# Side-chain chemistry at a nanobody interface with dTDP-4-dehydrorhamnose 3,5-epimerase

A protein surface that mixes leucine, isoleucine and proline with charged and amide side chains poses a double problem. A binder must cover the nonpolar groups closely while compensating the polar ones for the water it displaces. The site considered here, a patch of helices and loops on bacterial dTDP-4-dehydrorhamnose 3,5-epimerase, is such a surface. All structures and binding effects described are computational predictions, and none rests on experiment.

The target sequence is: MRRTPEEVPGVQLFTAECFRDERGFLVEAWVRSKLRARGIEGEFRQAVQTVSRRGVARGLHFQWAPPVAKLVRCAQGAVLDVIVDVRIGSPTLGDHVAVELSGENHRLLWVPNGFAHGFMALEDQSMMFYQFTAEWSPAGEGAIRWNDEALGVSWPDIPPIVSERDQRAPTLEEWLRDPRSQNFRYGQDESRQART

The starting nanobody sequence is: EVQLVESGGGLVQPGGSLRLSCAASGRIENIIGSGWYRQAPGKGRELVAGINGNGVITGYADSVKGRFTISRDNAKNTLYLQMNSLRPEDTAVYYCAFLIAQPVGERIRYYLYWGQGTLVTVSS

A model of the two together, with the target as the first chain:
């Protein structure tokens, strides 16, 4: 099911300040004190940039060891950015947020630990910047399939260009059957029991 | 409703062994996975070992690989954790959990049921 950012606990979507004049613009990509005022406490440990052709789809990726949260923006071009809640016990498990990020809208998406993240580039030369709260760890990362039908993501009708790795990713159901999925839990009382 | 009861905790010296058990009862259809978790004082609950519903796929935290073994007796609906070469840092309350898929209307919902915990203390 598709959700707004406000409907999913921990996710935030907001607009970076942009200062424009005849020469171009300056965007505050992130400001520690402004992030802290929003309750975003993690320190960034790694920054990554991608540049993608129109139709490139990357994701949906996560990392549990060490856990990672991400601040994501599109610096040039445009993408449809998608995150999926993979937190076991979450009321929104398997639901997604899909938003457009672009070099014109200057949106920032905060992606907490426990979300699978990816995008499809809507334009050539779409440039994504990531700020991660942990370094990449190949032994502690994984993915779910970007076009898993059960997720119900409405991807743009653009011929997709997808890596071999992302094509072979498990569906959400397959991932939930992997015991490593149990590293992602919704942050409520560990003693709770589900009710019917 | 699902009920999980852990047993087998206790005090053990470093280098020793313990075997934890978790007996599941109630509506335990469609178990898709189960696991052992631990929580040391002042820390969050972490996954120690997990096993899928048919018992074929297992996974372990790095801190316990080679020392702990998870297994499941499907006939008894009982989950086990064999803990060998125990260290003081393994001291924690250990919880079992079962991940169950349930149809709710036209959707499938996934629930993680927890036991009450069993204390393991590793100390001289």
């Amino acid at each position: 099911m598709r959700r707004t950012p406000e409907e999913v606990p921990g996710v935030q979507l907001f607009t970076a300040e942009c200062f424009r004049d005849e020469r171009g613009f300056l965007v505050e990509a992130w400001v520690r004190s402004k992030l802290r005022a929003r309750g975003i406490e993690g320190e960034f440990r790694q920054a990554v940039q991608t540049v993608s052709r129109r139709g490139v789809a990357r994701g949906l990726h996560f990392q549990w060891a060490p856990p990672v949260a991400k601040l994501v923006r599109c610096a040039q071009g445009a993408v449809l950015d998608v995150i999926v809640d993979v937190r076991i016990g979450s009321p929104t498990l398997g639901d997604h947020v899909a938003v457009e990020l672009s070099g014109e809208n200057h949106r920032l998406l905060w992606v907490p630990n426990g979300f699978a993240h990816g995008f499809m580039a809507l334009e050539d030369q779409s440039m994504m910047f990531y700020q991660f709260t942990a370094e990449w760890s190949p032994a502690g990362e994984g993915a779910i399939r970007w076009n898993d039908e059960a997720l119900g993501v409405s991807w743009p009708d653009i011929p997709p260009i997808v890596s071999e790795r992302d094509q072979r990713a498990p569906t959400l159901e397959e991932w939930l059957r992997d015991p490593r999925s149990q590293n992602f839990r919704y942050g409520q009382d560990e003693s709770r029991q589900a009710r019917t | 409703e699902v009920q999980l009861v852990e047993s087998g905790g206790g005090l053990v010296q470093p280098g020793g062994s313990l075997r934890l058990s978790c007996a599941a009862s109630g509506r335990i259809e469609n178990i898709i996975g189960s696991g052992w978790y631990r929580q040391a004082p002042g820390k969050g609950r972490e996954l120690v070992a997990g096993i899928n519903g048919n018992g074929v796929i297992t996974g372990y935290a790095d801190s316990v690989k080679g020392r702990f073994t998870i297994s499941r007796d499907n006939a008894k609906n009982t989950l086990y954790l064999q803990m060998n070469s125990l260290r003081p840092e393994d001291t924690a309350v250990y919880y079992c959990a079962f991940l169950i898929a349930q149809p709710v209307g036209e959707r499938i919902r996934y629930y993680l049921y927890w036991g009450q915990g069993t204390l393991v203390t590793v100390s001289s």

Residues are numbered sequentially along each chain, without an antibody numbering scheme. Each mutant is built from the best design so far, called the parent, and compared with it.

In the starting model, the nanobody's CDR1 rests Ile32 on target Leu176 and Arg177, and hydrogen bonds to target Gln182 through the Ser34 backbone. Framework residues Tyr37, Arg45, Leu47 and Trp114 meet target Gln182, Asn183 and Arg185. In CDR3, Leu99, Tyr110 and Leu112 cover a nonpolar patch formed by target Ile88, Leu93 and Leu176.

## CDR3 and the base of CDR2

The Leu99Arg replacement in CDR3 greatly reduces predicted binding. The parent's leucine lies against target Ile88, whereas the mutant cannot be placed on the target with confidence. Burying a charged guanidinium group beside a hydrocarbon side chain is a likely cause.

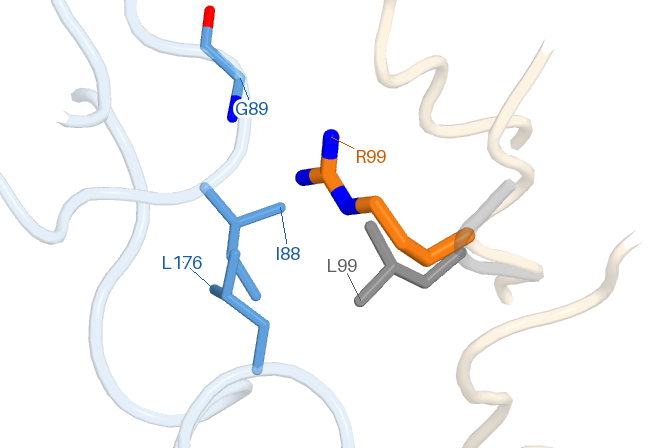
Leu99Arg is overlaid on the parent's pose near target Ile88, Gly89 and Leu176, with the old side chain gray, the new one orange and target residues blue, as in all the close-ups. The close-ups each come from a single predicted structure, whose polar contacts are dashed; only those that persist from model to model count as bonds in the text.

With Ile51Val in CDR2, the mutant scores below the parent. The isoleucine only grazes target Pro179 and Gln182, yet removing one methylene leaves no reliable model of the complex. Such marginal contacts do not explain the loss.

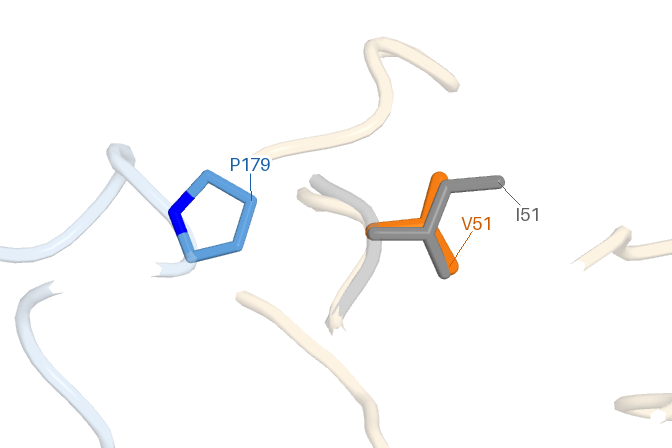
Ile51Val is overlaid on the parent's pose beside target Pro179.

Ala101Arg, in CDR3, is predicted to bind much more tightly. Alanine makes no persistent contact, but arginine reaches target Glu173, packs against it and forms a salt bridge. This pairing appears to outweigh the nearby positive charge of target Arg177. Elsewhere, nanobody Tyr110 gains a hydrogen bond to the same glutamate, and Leu112 and Arg45 gain packing on target Gly89 and Arg185, respectively. Nanobody Tyr37 loses its hydrogen bond to the target Gln182 side chain, and Arg107 its salt bridge to target Asp95. This mutant becomes the parent.

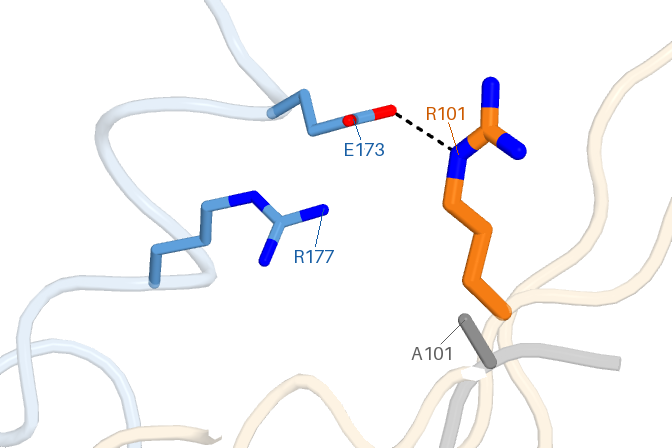
Ala101Arg is shown with target Glu173 and Arg177.

The combination of Ser34Asn, Leu99Val, Arg109Tyr and Tyr110Arg is strongly disfavored by the calculation, which finds no dependable binding mode. In the parent, Ser34 bonds to target Gln182, Leu99 touches target Ile88 and Leu176, and Arg109 pairs with target Asp95 while lying near target Arg3. Nanobody Tyr110 covers target Leu93 and Leu176 and bonds to Glu173. Poorer coverage of the nonpolar patch is plausible, but no single replacement can be blamed.

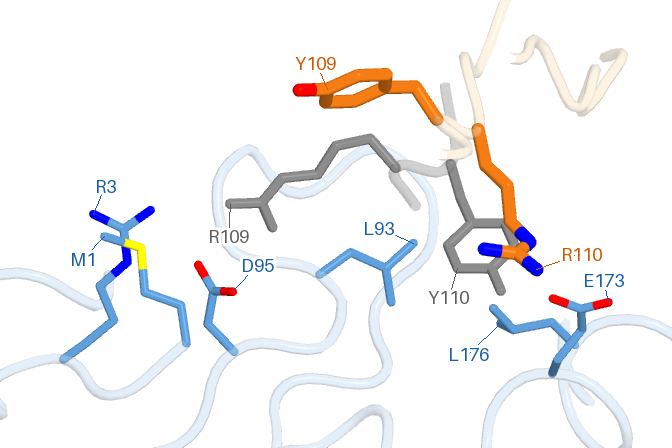
Tyr110Arg and Arg109Tyr are overlaid on the parent's pose among target Met1, Arg3, Leu93, Asp95, Glu173 and Leu176.

Tyr113Lys, at the end of CDR3, comes out behind in the prediction. The tyrosine brushes target Gln193 and Ala194, while lysine holds no lasting contact. Nanobody Arg107 recovers its salt bridge to target Asp95, evidently without making up the difference.

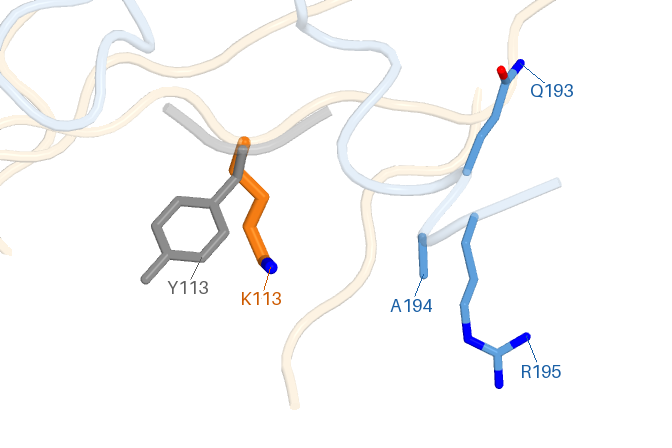
Tyr113Lys is shown near target Gln193, Ala194 and Arg195.

A mutant carrying Asn52Ser, Tyr110Trp, Leu112His and Tyr113Asp scores far below the parent, and its placement is uncertain. Nanobody Asn52 and Tyr113 have only glancing contacts to lose. Tryptophan at 110, however, lacks the hydroxyl that tyrosine can offer target Glu173, and histidine at 112 puts a polar ring where leucine meets target Ile88 and Gly89. Either could matter, though their effects are not separated.

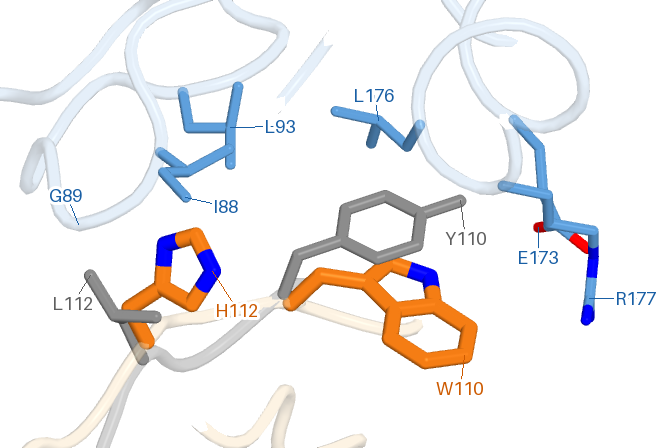
Leu112His and Tyr110Trp are overlaid on the parent's pose with target Ile88, Gly89, Leu93, Glu173, Leu176 and Arg177.

## The target's helical face and the end of CDR3

Ile32Leu in CDR1 leaves predicted binding essentially unchanged. Isoleucine packs on target Arg177 in this parent, and leucine touches both Arg177 and Leu176. Nanobody Arg101 also no longer sits close to the like charge of target Arg177. The position seems to accept either isomer, and the parent is retained.

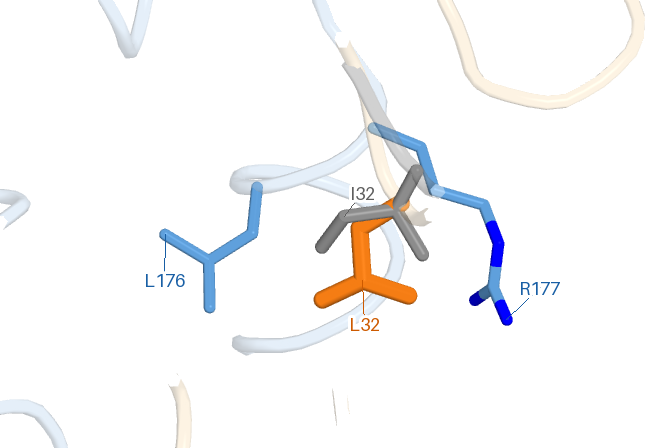
Ile32Leu is shown against target Leu176 and Arg177.

When Ile32Leu is joined by Asn52Ser, Arg101Leu and Ile108Pro, the mutant is predicted to bind more weakly. It adopts a different pose, in which Leu32 rests on target Leu176, Ser52 skims target Gln182, and Pro108 meets target Glu149 and Ala150. Nanobody Leu101 still touches target Glu173 but cannot form a salt bridge. Losing that pairing may contribute, although the other replacements and the altered pose confound the comparison.

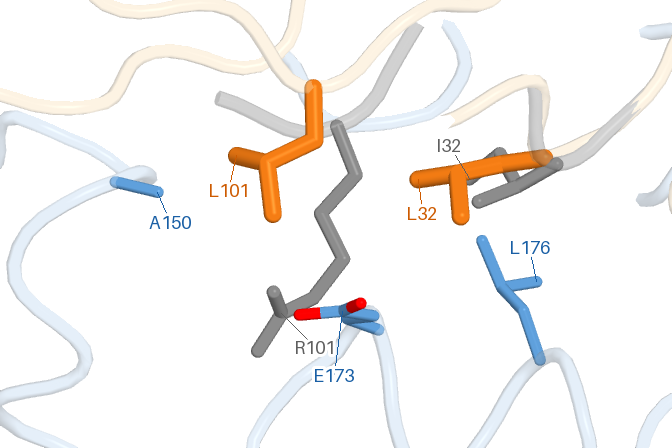
Ile32Leu and Arg101Leu are shown with target Ala150, Glu173 and Leu176, with the parent overlaid on the mutant's pose.

Predicted binding falls sharply with Ser34Asp in CDR1. The parent's backbone at this position hydrogen bonds to target Gln182, and the mutant yields no trustworthy complex. Aspartate has the same backbone groups, so the difficulty presumably lies in fitting a larger, charged side chain beside that bond.

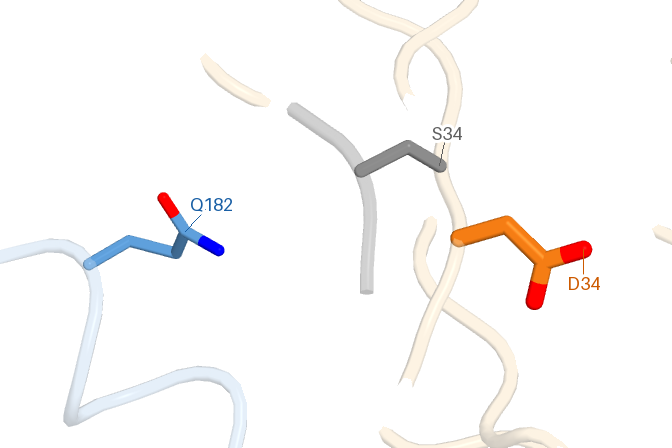
Ser34Asp is shown beside target Gln182.

The calculation disfavors Tyr113Ser. Serine loses the tyrosine's light contact with target Gln193 and Ala194, and the pose shifts. Nanobody Leu112 trades target Gly89 for Arg185, Arg107 again pairs with target Asp95, and Arg109 moves away from target Arg3. Since lysine also falls short here, the aromatic ring may help position CDR3 more than its sparse contacts suggest.

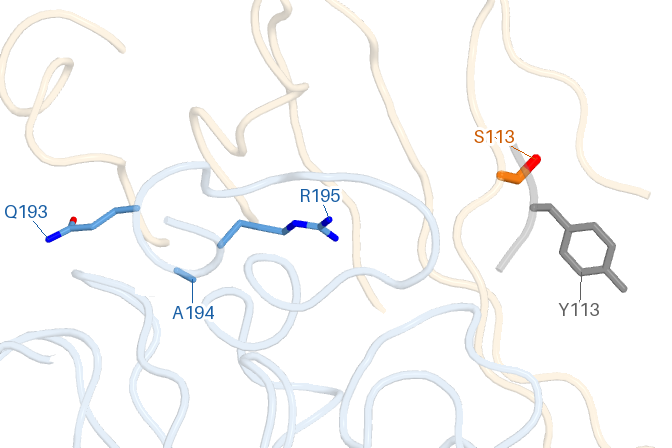
Tyr113Ser is shown near target Gln193, Ala194 and Arg195.

## The surface around target Pro179 and Gln182, and the adjoining CDR3 contacts

Ile57Ser in CDR2 improves predicted binding. Both side chains pack on target Pro179, and the only added contact is a distant one between nanobody Gln116 and target Thr196. A small polar residue may suit this spot better, but the contacts offer no clear explanation. The serine is carried forward in the new parent.

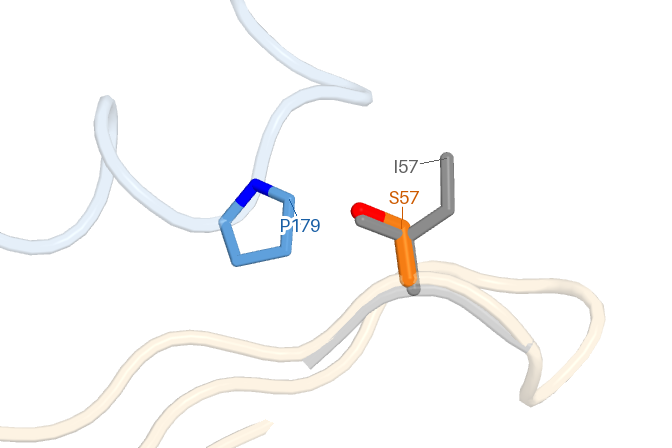
Ile57Ser is shown against target Pro179.

The Gly35Phe mutant, altered at the end of CDR1, falls far behind in the prediction. Glycine scarcely touches target Gln182, whereas phenylalanine packs against it. That contact comes with the loss of the hydrogen bonds from nanobody Ser34 and Tyr37 to Gln182, and of Leu47 packing on target Asn183. The ring probably takes up room that the glutamine needs to reach its polar partners.

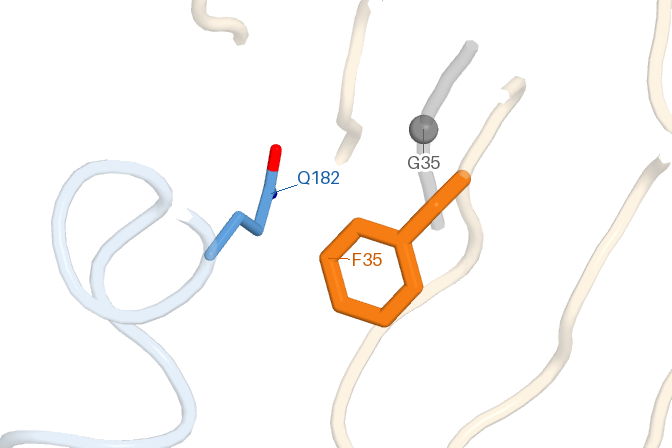
Gly35Phe is shown with target Gln182.

Together, Gly50Arg, Leu99Trp, Arg101Lys and Tyr113His are predicted to bind much more weakly, with no well-defined pose. Bulky side chains replace a glycine bordering target Pro179 and Gln182 and a leucine fitted against target Ile88 and Leu176, so crowding is a reasonable suspicion. The nanobody's contacts with target Glu173 through position 101 and with Arg192 through position 113 are also at stake. The result therefore does not show whether lysine alone could stand in for arginine.

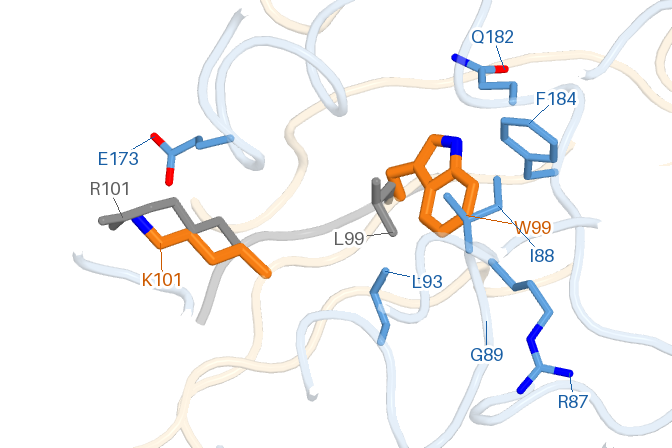
Leu99Trp and Arg101Lys are overlaid on the parent's pose among target Arg87, Ile88, Gly89, Leu93, Glu173, Gln182 and Phe184.

Ile32Asp, Ser34Thr, Tyr111Trp and Leu112Val jointly cause a large reduction in predicted binding, and no convincing complex emerges. Aspartate brings charge to a position that packs on target Leu176 and Arg177, while threonine adds a branch beside the bond to target Gln182. In the parent, Tyr111 packs on target Arg192, and Leu112 both bonds to that residue's backbone and covers target Ile88 and Gly89. Any of these disturbances could contribute.

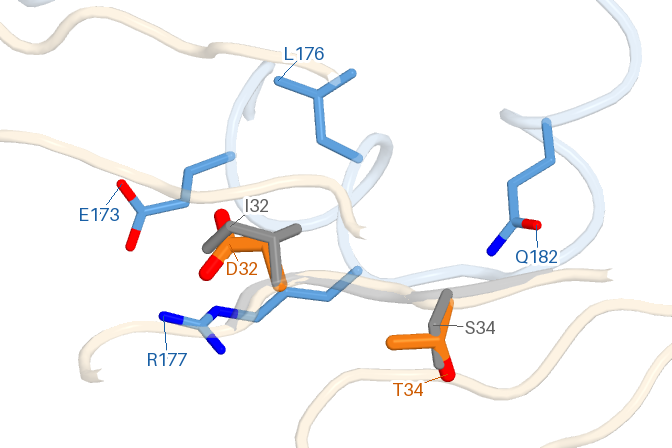
Ile32Asp and Ser34Thr are overlaid on the parent's pose with target Glu173, Leu176, Arg177 and Gln182.

The mutant combining Ile28Thr, Ile32Leu, Gly33Val and Asn52Ser scores above the parent. Where glycine only skirts target Gln182, Val33 packs on target Arg177, Pro179 and Gln182. Nanobody Leu32 keeps the contacts of isoleucine, Ser52 touches target Pro179 more lightly than asparagine, and position 28 stays clear of the target. The nanobody's Gly35 backbone gains a hydrogen bond to target Gln182, and Tyr110 reaches target Leu172. In exchange, Tyr37 loses its bond to the target Gln182 backbone, and Leu47 and Gln116 release target Asn183 and Thr196. Space filling by valine is an attractive explanation, but it is not tested alone. All four replacements are kept.

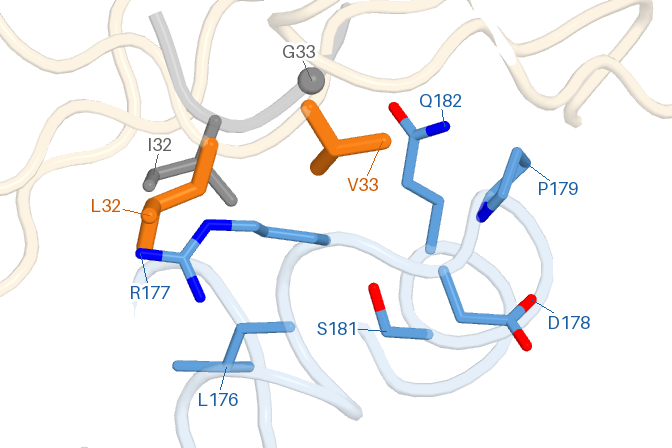
Gly33Val and Ile32Leu are shown against target Leu176, Arg177, Asp178, Pro179, Ser181 and Gln182.

## Requirements of the site

This last mutant is the best design overall. It carries Ile28Thr, Ile32Leu, Gly33Val, Asn52Ser, Ile57Ser and Ala101Arg, has a confidently modelled interface, and is predicted to bind much more tightly than the starting nanobody.

Its sequence is: EVQLVESGGGLVQPGGSLRLSCAASGRTENILVSGWYRQAPGKGRELVAGISGNGVSTGYADSVKGRFTISRDNAKNTLYLQMNSLRPEDTAVYYCAFLIRQPVGERIRYYLYWGQGTLVTVSS

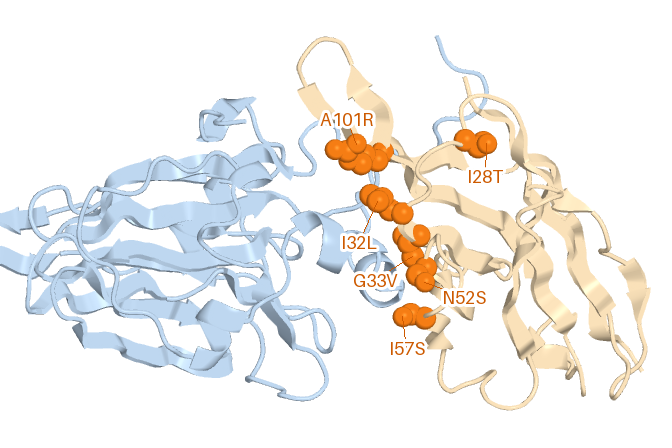
The final complex is shown with the target pale blue, the nanobody pale orange and the side chains that differ from the start as orange spheres.

The predictions favor a binder that meets target Glu173 with arginine at position 101, supported by a hydrogen bond from Tyr110. They favor keeping nanobody Leu99, Tyr110 and Leu112 over the nonpolar patch of target Ile88, Leu93 and Leu176, although the evidence for positions 110 and 112 comes only from combined replacements. Along the target's helical face, leucine or isoleucine suits position 32 and serine suits 57, while valine at 33 belongs to a favored combination.

Target Gln182 appears to need close access to the nanobody backbone, which Ser34 and Gly35 allow. Framework Tyr37, Arg45 and Trp114 hold target Arg185 in the final model, and Tyr111 and Tyr113 lie on target Arg192. The calculations argue against arginine at 99, aspartate at 34 and a bulky ring at 35. They also disfavor shortening Ile51 to valine or exchanging Tyr113 for lysine or serine, even where those residues hardly touch the target.